# Nanobody substitutions at the surface of an Asgard FeoA-like protein

A phenylalanine projects from a helix at one side of the binding site on the target, a ferrous iron transporter FeoA-like domain-containing protein from the Asgard group. Beside it lie a β-strand and a loop containing a proline. The binder is a nanobody (VHH). All structures and outcomes here are computed, by comparing predicted interfaces, and none is measured.

Target sequence: MKQLLLLIDIDENKIVLVKEISAGYKAQRFLADLGIHEGERIRVTKNDVGPVIVEVKGTRVAIGRGLAIKVKVLLEE

Starting nanobody: QVQLVESGGGSVQPGGSLRLSCVVSGYTDNNYSVGWFRQVPGKGLEWVSGISISSGTTYYADSVKGRFTISQDNAKNTVYLQMNSLKPEDTAMYYCAATDDPDFWFGLFAYWGKGTQVTVSS

In silico complex, binder last:
């Protein structure tokens, strides 16, 4: 069984499938407007000490670590 | 509409200084945060510094701490990045980005400026 992980824990250059977002309605709406919702694949391009930087549908988005901890994903390598 | 315009890039020698500016328009209050990011040749985009406009709290990546200072002038809707003791490895295209969350770590940074080039070489 694949294990749910938090976006904040995903290594650089990994592709993940978004499974659950436990953020409030406003934050979920903003994420979805950028294509970050359940069922979407995103690539983590940088995950160090700053905001988590991802690529979704060819667009870069930086996600503050306090929000990234609320995004659950499956690792797809 | 939120718009960001960077300026202040240029060429300097190692040890030199530059001040970058990011003019932010489209917010009607201070409930937002700004981050500086850079695209380093041969590497991906990386975070440099951030500021909460409402609280004035500042954040820095370890690689620039003690050399760079982020600040704001709310009367001009401008965020600055003062870069001192510049090194060749600071050469990059610098971008500012904004989020409408006053808590920098809960921000979603999807709007970016066009960038300003900083080149540190002899």
């Amino acid at each position: 069984m694949k294990q749910l992980l938090l976006l904040i824990d995903i290594d650089e250059n990994k592709i993940v499938l978004v499974k659950e977002i436990s953020a409030g309605y406003k934050a979920q709406r903003f994420l979805a407007d950028l294509g970050i919702h359940e069922g979407e694949r995103i690539r983590v391009t940088k995950n160090d000490v700053g905001p988590v930087i991802v690529e979704v549908k060819g667009t870069r988005v930086a996600i503050g670590r306090g929000l990234a901890i609320k995004v659950k994903v499956l690792l797809e390598e | 509409q939120v718009q960001l315009v960077e300026s202040g890039g240029g060429s300097v020698q190692p040890g030199g200084s530059l001040r970058l500016s990011c003019v932010v328009s489209g917010y009607t209050d201070n409930n937002y945060s700004v981050g500086w990011f850079r695209q380093v040749p041969g590497k991906g985009l990386e975070w440099v510094s951030g500021i909460s406009i409402s609280s004035g709290t500042t954040y820095y990546a370890d690689s620039v701490k003690g050399r760079f200072t982020i600040s704001q002038d709310n009367a001009k809707n401008t965020v600055y990045l003062q870069m001192n003791s510049l090194k060749p490895e600071d050469t990059a295209m610098y971008y500012c980005a904004a989020t409408d969350d006053p808590d920098f770590w809960f921000g979603l940074f999807a709007y970016w400026g066009k960038g300003t080039q900083v080149t540190v070489s002899s």

Numbering is sequential along each chain rather than by an antibody scheme. The nanobody's third complementarity-determining loop (CDR3) runs from the target's Pro51, along Ala62 to Leu67, to the helix bearing Phe30. Framework residues Phe37, Leu45, Trp47, Tyr95 and Trp112 cover the target's neighboring surface. Every substitution lies in the binder's CDR3 and is made on the running best, initially the starting design.

## Trial 1: Phe106→Leu

The binder's Phe106, which rests against target Gly66, becomes leucine. Predicted affinity is essentially unchanged, and the starting design stays. Leucine makes the same contact, suggesting that it does not require an aromatic ring.

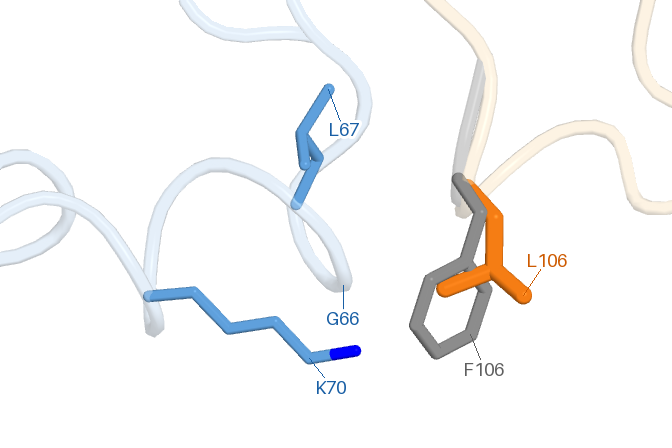
Phe106→Leu near Gly66, Leu67 and Lys70, with the old side chain gray, the new one orange and target residues blue. Each close-up shows one of several predicted models, with close polar atoms joined by dashes; the text follows the consensus of the predictions, so the two can differ.

## Trial 2: Asp100→Lys, Leu108→Arg, Phe109→Leu

Asp100 touches target Phe30, while Leu108 sits among target Phe30, Leu31, Leu34, Val61 and Ile63. Phe109 lies on target Ala62 and hydrogen-bonds to it backbone to backbone. The variant is a far poorer predicted binder and is dropped. It has no reliable placement on the target. A charged arginine in a hydrophobic patch is a plausible cause, but the substitutions are not separated.

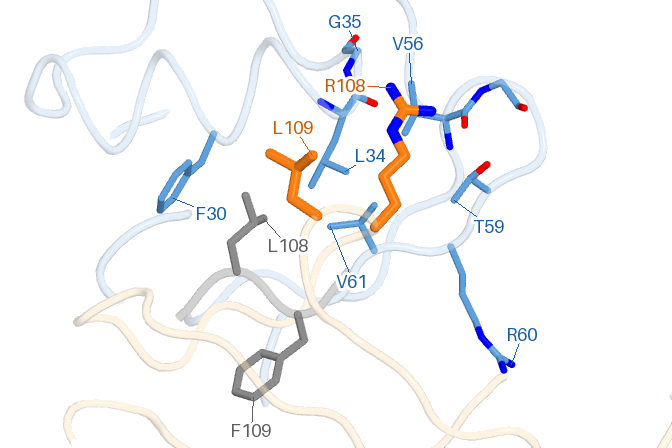
Leu108→Arg and Phe109→Leu, laid onto the earlier design's pose, near target Phe30, Leu34, Arg60 and Val61.

## Trial 3: Phe104→Ile

Isoleucine replaces Phe104, which contacts target Pro51. Computed binding goes down sharply, so phenylalanine stays. The modelled binding mode becomes uncertain. Aromatic rings stack well on proline, and a branched side chain may reproduce that fit poorly.

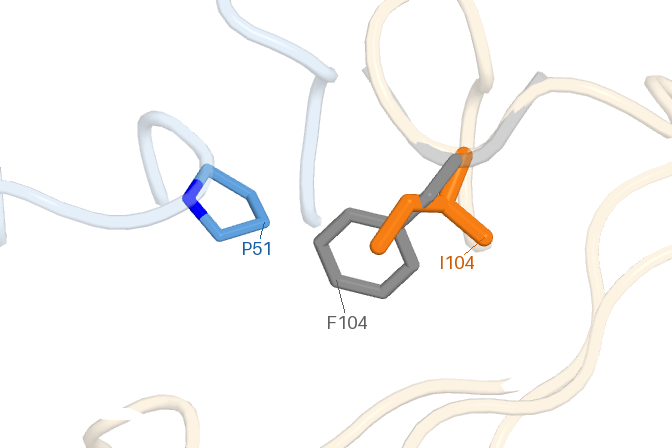
Phe104→Ile beside target Pro51.

## Trial 4: Phe104→Tyr, Gly107→Tyr, Phe109→Trp

Phe104 meets target Pro51, Gly107 forms a backbone hydrogen bond with target Gly64, and Phe109 pairs with target Ala62. Together the substitutions are predicted to destabilize the complex and are not kept.

Both backbone bonds survive. Tyr107 reaches target Lys26 and Ala27, Trp109 adds Pro51, and Asp100 forms a salt bridge with Lys26. However, Tyr104 has no lasting contact, Trp105 leaves target Pro51, and Leu108 leaves Leu34 and Val61. These losses may outweigh the gains.

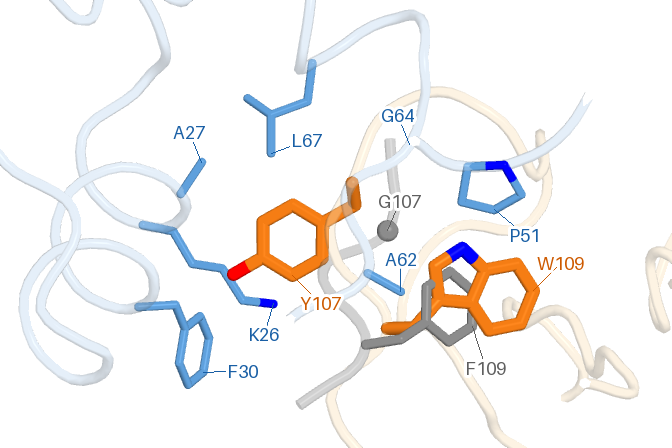
Gly107→Tyr and Phe109→Trp among target Lys26, Ala27, Phe30, Pro51 and Ala62.

## Trial 5: Phe104→Tyr

This time Phe104, against target Pro51, is the only residue changed. Predicted affinity falls, and the substitution is discarded. Tyr104 only grazes target Pro51 and Gly64, and the binder's Phe37 loses Pro51. The added hydroxyl probably disturbs the packing around the proline, which could account for the loss in trial 4.

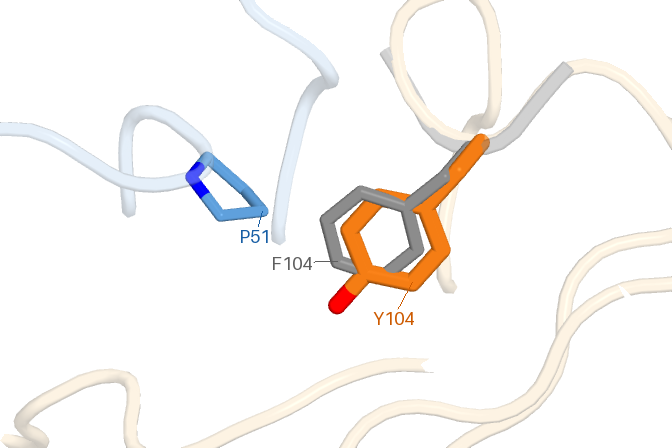
Phe104→Tyr next to target Pro51.

## Trial 6: Asp100→Ala, Phe104→Met, Leu108→Arg

The original residues contact target Phe30, Pro51 and the hydrophobic patch around Leu31, respectively. Computed binding drops steeply, and the starting design remains the running best. No dependable pose emerges. Arg108 is shared with trial 2 and is again suspect, although losing the ring at 104 might be enough.

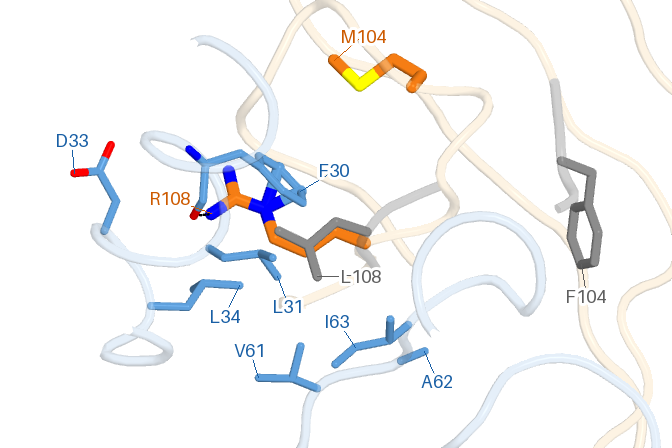
Leu108→Arg and Phe104→Met, with target Phe30, Leu31, Leu34, Val61 and Ile63.

## Trial 7: Gly107→Asp

Aspartate adds a side chain at Gly107, whose backbone bonds to target Gly64. The result is a better predicted binder and becomes the running best.

Asp107 keeps that bond and adds no contact of its own. Elsewhere, Asp100 forms a salt bridge with target Lys26, and Phe109 gains Pro51. Leu108 trades target Leu34 and Val61 for Ala27, and Trp105 loses its backbone bond to Leu67. The benefit seems indirect, perhaps because replacing a flexible glycine settles the loop.

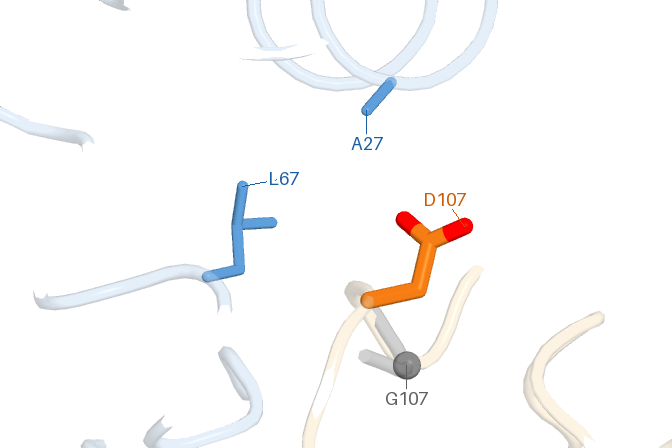
Gly107→Asp near target Ala27 and Leu67.

## Trial 8: Asp100→Trp

Tryptophan takes the place of Asp100, now paired with target Lys26. Predicted affinity falls greatly, and aspartate is retained. Trp100 leans on target Phe30, but this apparently cannot repay the lost salt bridge or the cost of fitting a bulky ring.

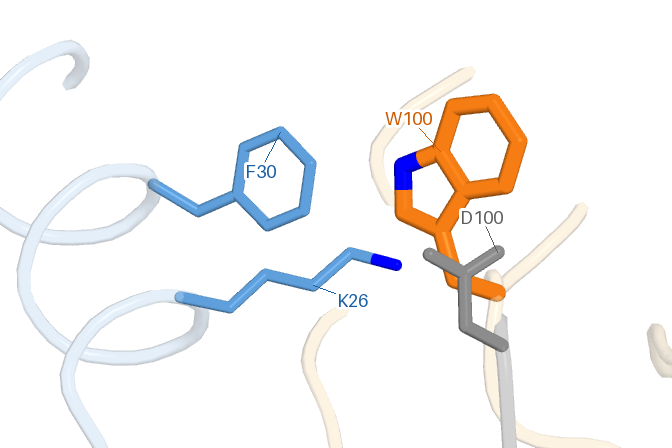
Asp100→Trp beside target Lys26 and Phe30.

## Trial 9: Tyr111→Ile

In the running best, Tyr111 touches target Phe30. Changing it to isoleucine is predicted to destabilize the complex severely, so tyrosine stays. The variant cannot be placed with confidence. The ring may matter for meeting Phe30 or for supporting the base of CDR3.

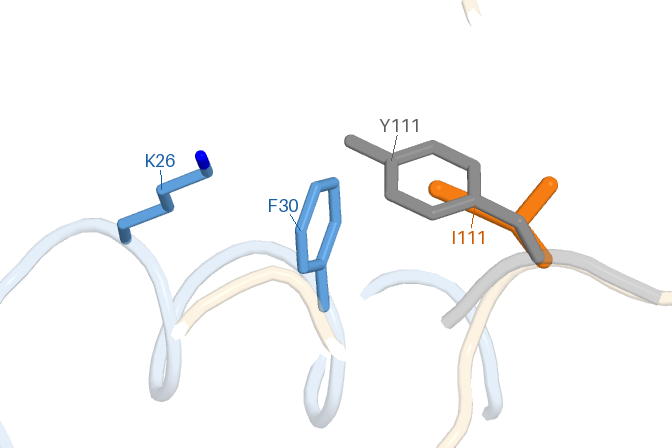
Tyr111→Ile, laid onto the earlier design's pose, near target Lys26 and Phe30.

## Trial 10: Asp107→Tyr

Asp107, which engages only the backbone of target Gly64, becomes tyrosine. Computed binding goes up, and Tyr107 is carried forward.

The Gly64 bond persists, while the tyrosine lies against target Lys26, Ala27 and Phe30 and hydrogen-bonds to the Lys26 backbone. Leu108 gives up Ala27, and Tyr111 gives up Phe30. A long aromatic side chain with a polar tip appears well suited to reaching this helix. In trial 4, its companions probably masked the benefit.

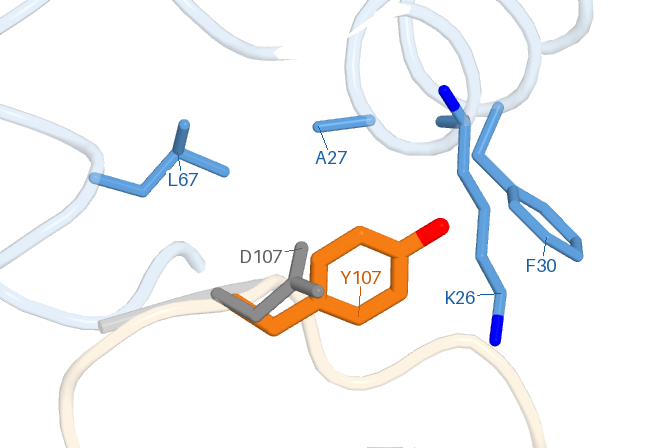
Asp107→Tyr with target Lys26, Ala27, Phe30 and Leu67.

## Trial 11: Asp100→Val

Valine replaces Asp100, which both presses against target Lys26 and forms a salt bridge with it. This yields a much poorer predicted binder, which is set aside. Its position on the target is uncertain. As in trial 8, the design seems to depend on the charge pair at this stage.

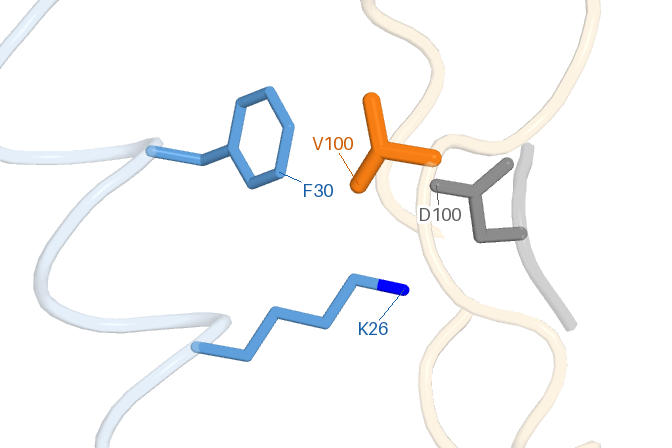
Asp100→Val, laid onto the earlier design's pose, beside target Lys26 and Phe30.

## Trial 12: Asp100→Val, Trp105→Thr, Leu108→Pro

Asp100 pairs with target Lys26, and Leu108 touches target Phe30 and Leu67. Trp105 covers target Gly50, Pro51 and Arg65, with backbone bonds to Arg65 and Gly66. Predicted affinity plunges, leaving the running best unchanged. No convincing pose is found. Val100 alone has this effect, so the trial says little about the other substitutions.

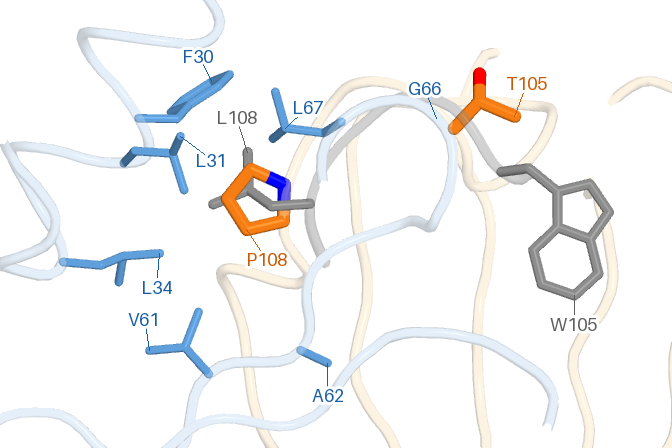
Leu108→Pro and Trp105→Thr near target Phe30, Leu31, Leu34, Gly66 and Leu67.

## Trial 13: Leu108→Pro, Phe109→Trp, Ala110→Pro

Leu108 contacts target Phe30 and Leu67, Phe109 contacts Pro51 and Ala62, and Ala110 contacts Phe30. The combination is predicted to stabilize the complex and becomes the running best.

Pro108 adds target Leu31 and Leu34, while Trp109 and Pro110 keep their predecessors' contacts, including the Ala62 backbone bond. The binder's Glu46 forms a salt bridge with target Lys46, Trp105 regains its bond to Leu67, and Asp100 now rests on Phe30. The prolines may stiffen the loop in a shape that fits the hydrophobic patch, though no single substitution can be credited.

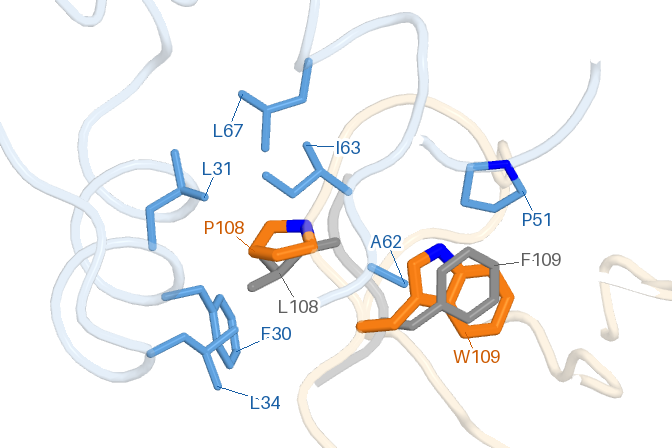
Leu108→Pro and Phe109→Trp among target Phe30, Leu31, Leu34, Pro51 and Ala62.

## Trial 14: Trp105→Thr

Trp105 lies over target Gly50 and Arg65, with backbone bonds to Arg65, Gly66 and Leu67. With threonine here, computed binding goes down markedly, and tryptophan is kept. The modelled pose is no longer trustworthy. Threonine is probably too small to cover the surface beneath the indole ring.

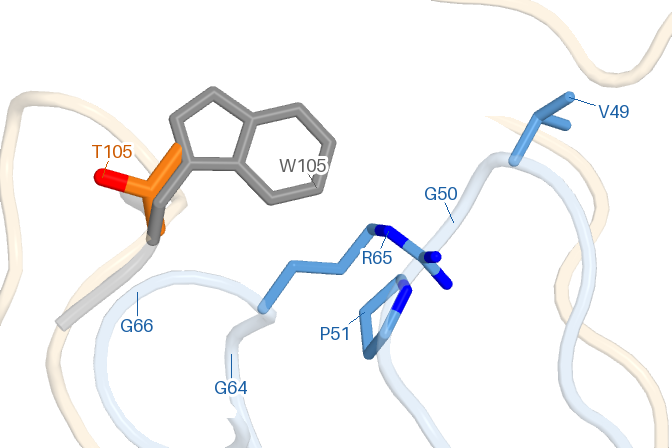
Trp105→Thr near target Gly50, Pro51, Arg65 and Gly66.

## Trial 15: Asp100→Val

Valine again replaces Asp100, which now touches target Phe30 rather than Lys26. Predicted affinity holds about level, and the running best keeps aspartate. Val100 also touches Phe30. The contrast with trial 11 suggests that the charge matters chiefly when it is engaged in the salt bridge.

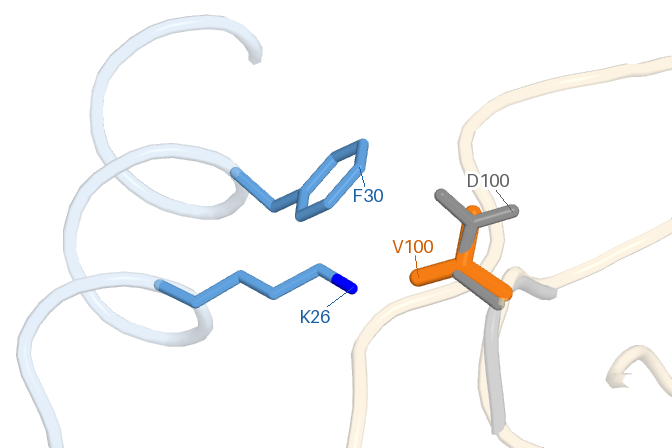
Asp100→Val with target Lys26 and Phe30.

## Trial 16: Phe104→Pro

Proline is substituted for Phe104, still in contact with target Pro51. The variant is a far poorer predicted binder and is not adopted. It finds no well-defined pose. Losing the aromatic contact and constraining the backbone could both contribute in this setting.

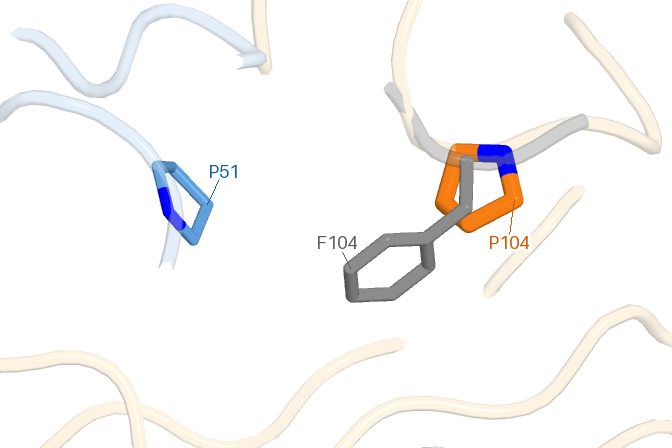
Phe104→Pro beside target Pro51.

## Trial 17: Trp105→Gln

Glutamine replaces Trp105, which covers target Gly50 and Arg65 and bonds to the adjoining backbone. Predicted affinity falls a long way, so Trp105 stays. Gln105 keeps the backbone bonds to target Gly66 and Leu67 and adds a hydrogen bond to the Gly66 backbone, but loses Gly50 and Arg65. Polar contacts seem a poor exchange for the broad ring.

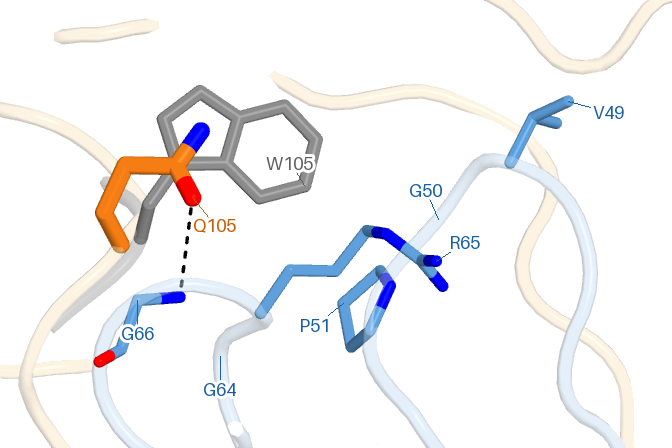
Trp105→Gln near target Gly50, Arg65 and Gly66.

## Trial 18: Asp100→Val, Asp101→Ser, Trp105→Thr

Asp100 touches target Phe30, Asp101 has no persistent target contact, and Trp105 spans target Gly50 and Arg65. The set is predicted to destabilize the complex greatly and is dropped.

Val100 keeps Phe30, and Ser101 stays clear of the target. Thr105 preserves the backbone bonds but loses the packing, and Phe104 leaves target Pro51. Given trials 14 and 15, the missing tryptophan is the likeliest cause.

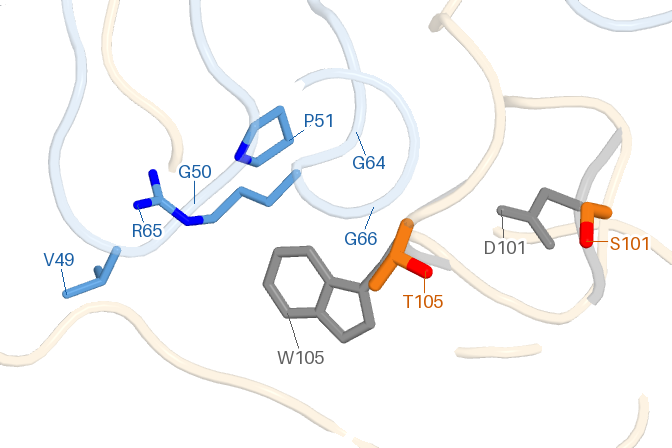
Trp105→Thr and Asp101→Ser, with target Gly50, Pro51, Arg65 and Gly66.

## Trial 19: Asp100→Val, Phe104→Pro, Phe106→Glu

The outgoing residues touch target Phe30, Pro51 and Gly66, respectively. Computed binding shows little net change, and the running best stands.

Val100 contacts target Lys26 and Phe30, with its backbone hydrogen-bonded to Lys26, while Pro104 merely brushes Gly64. Glu106 keeps Gly66 and forms a salt bridge with target Lys70. Trp105 exchanges Arg65 for Pro51, and Tyr107 loses Phe30. The new contacts may offset the cost of Pro104 seen in trial 16, but their contributions are not isolated.

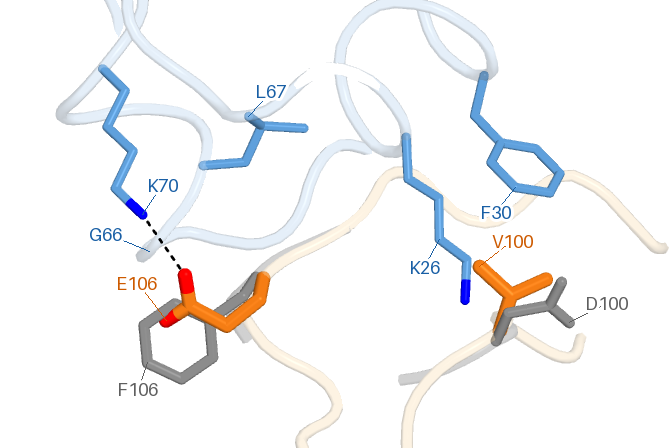
Phe106→Glu and Asp100→Val near target Lys26, Phe30, Gly66 and Lys70.

## The best design and the target's preferences

The overall best comes from trial 13 and carries Gly107→Tyr, Leu108→Pro, Phe109→Trp and Ala110→Pro. It is a far better predicted binder than the start, with a confidently modelled interface.

Final nanobody: QVQLVESGGGSVQPGGSLRLSCVVSGYTDNNYSVGWFRQVPGKGLEWVSGISISSGTTYYADSVKGRFTISQDNAKNTVYLQMNSLKPEDTAMYYCAATDDPDFWFYPWPYWGKGTQVTVSS

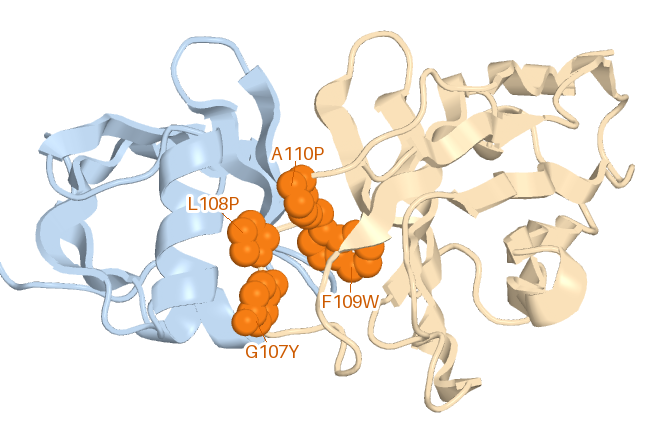
The final complex, with the target pale blue, the binder pale orange and side chains that differ from the start as orange spheres.

The predictions favor a CDR3 whose backbone at 105, 107 and 109 bonds to target Ala62 and Gly64 to Leu67, with rings packing on either side. Toward the target's proline loop, they favor phenylalanine at 104 and tryptophan at 105. Toward the helix, they favor tyrosine at 107 and a nonpolar residue at 108, best as part of Pro108, Trp109 and Pro110 together. The binder's framework completes the modelled interface, with Phe37, Leu45 and Trp47 covering the surface around target Pro51 and Ile53, Gln39 bonding to Arg60, and Glu46 pairing with Lys46.

Position 106 appears tolerant, and position 100 seems to need its negative charge while it pairs with target Lys26. The predictions argue against smaller polar residues at 105, isoleucine at 111, replacing Phe104 without compensating contacts and, less certainly, arginine at 108.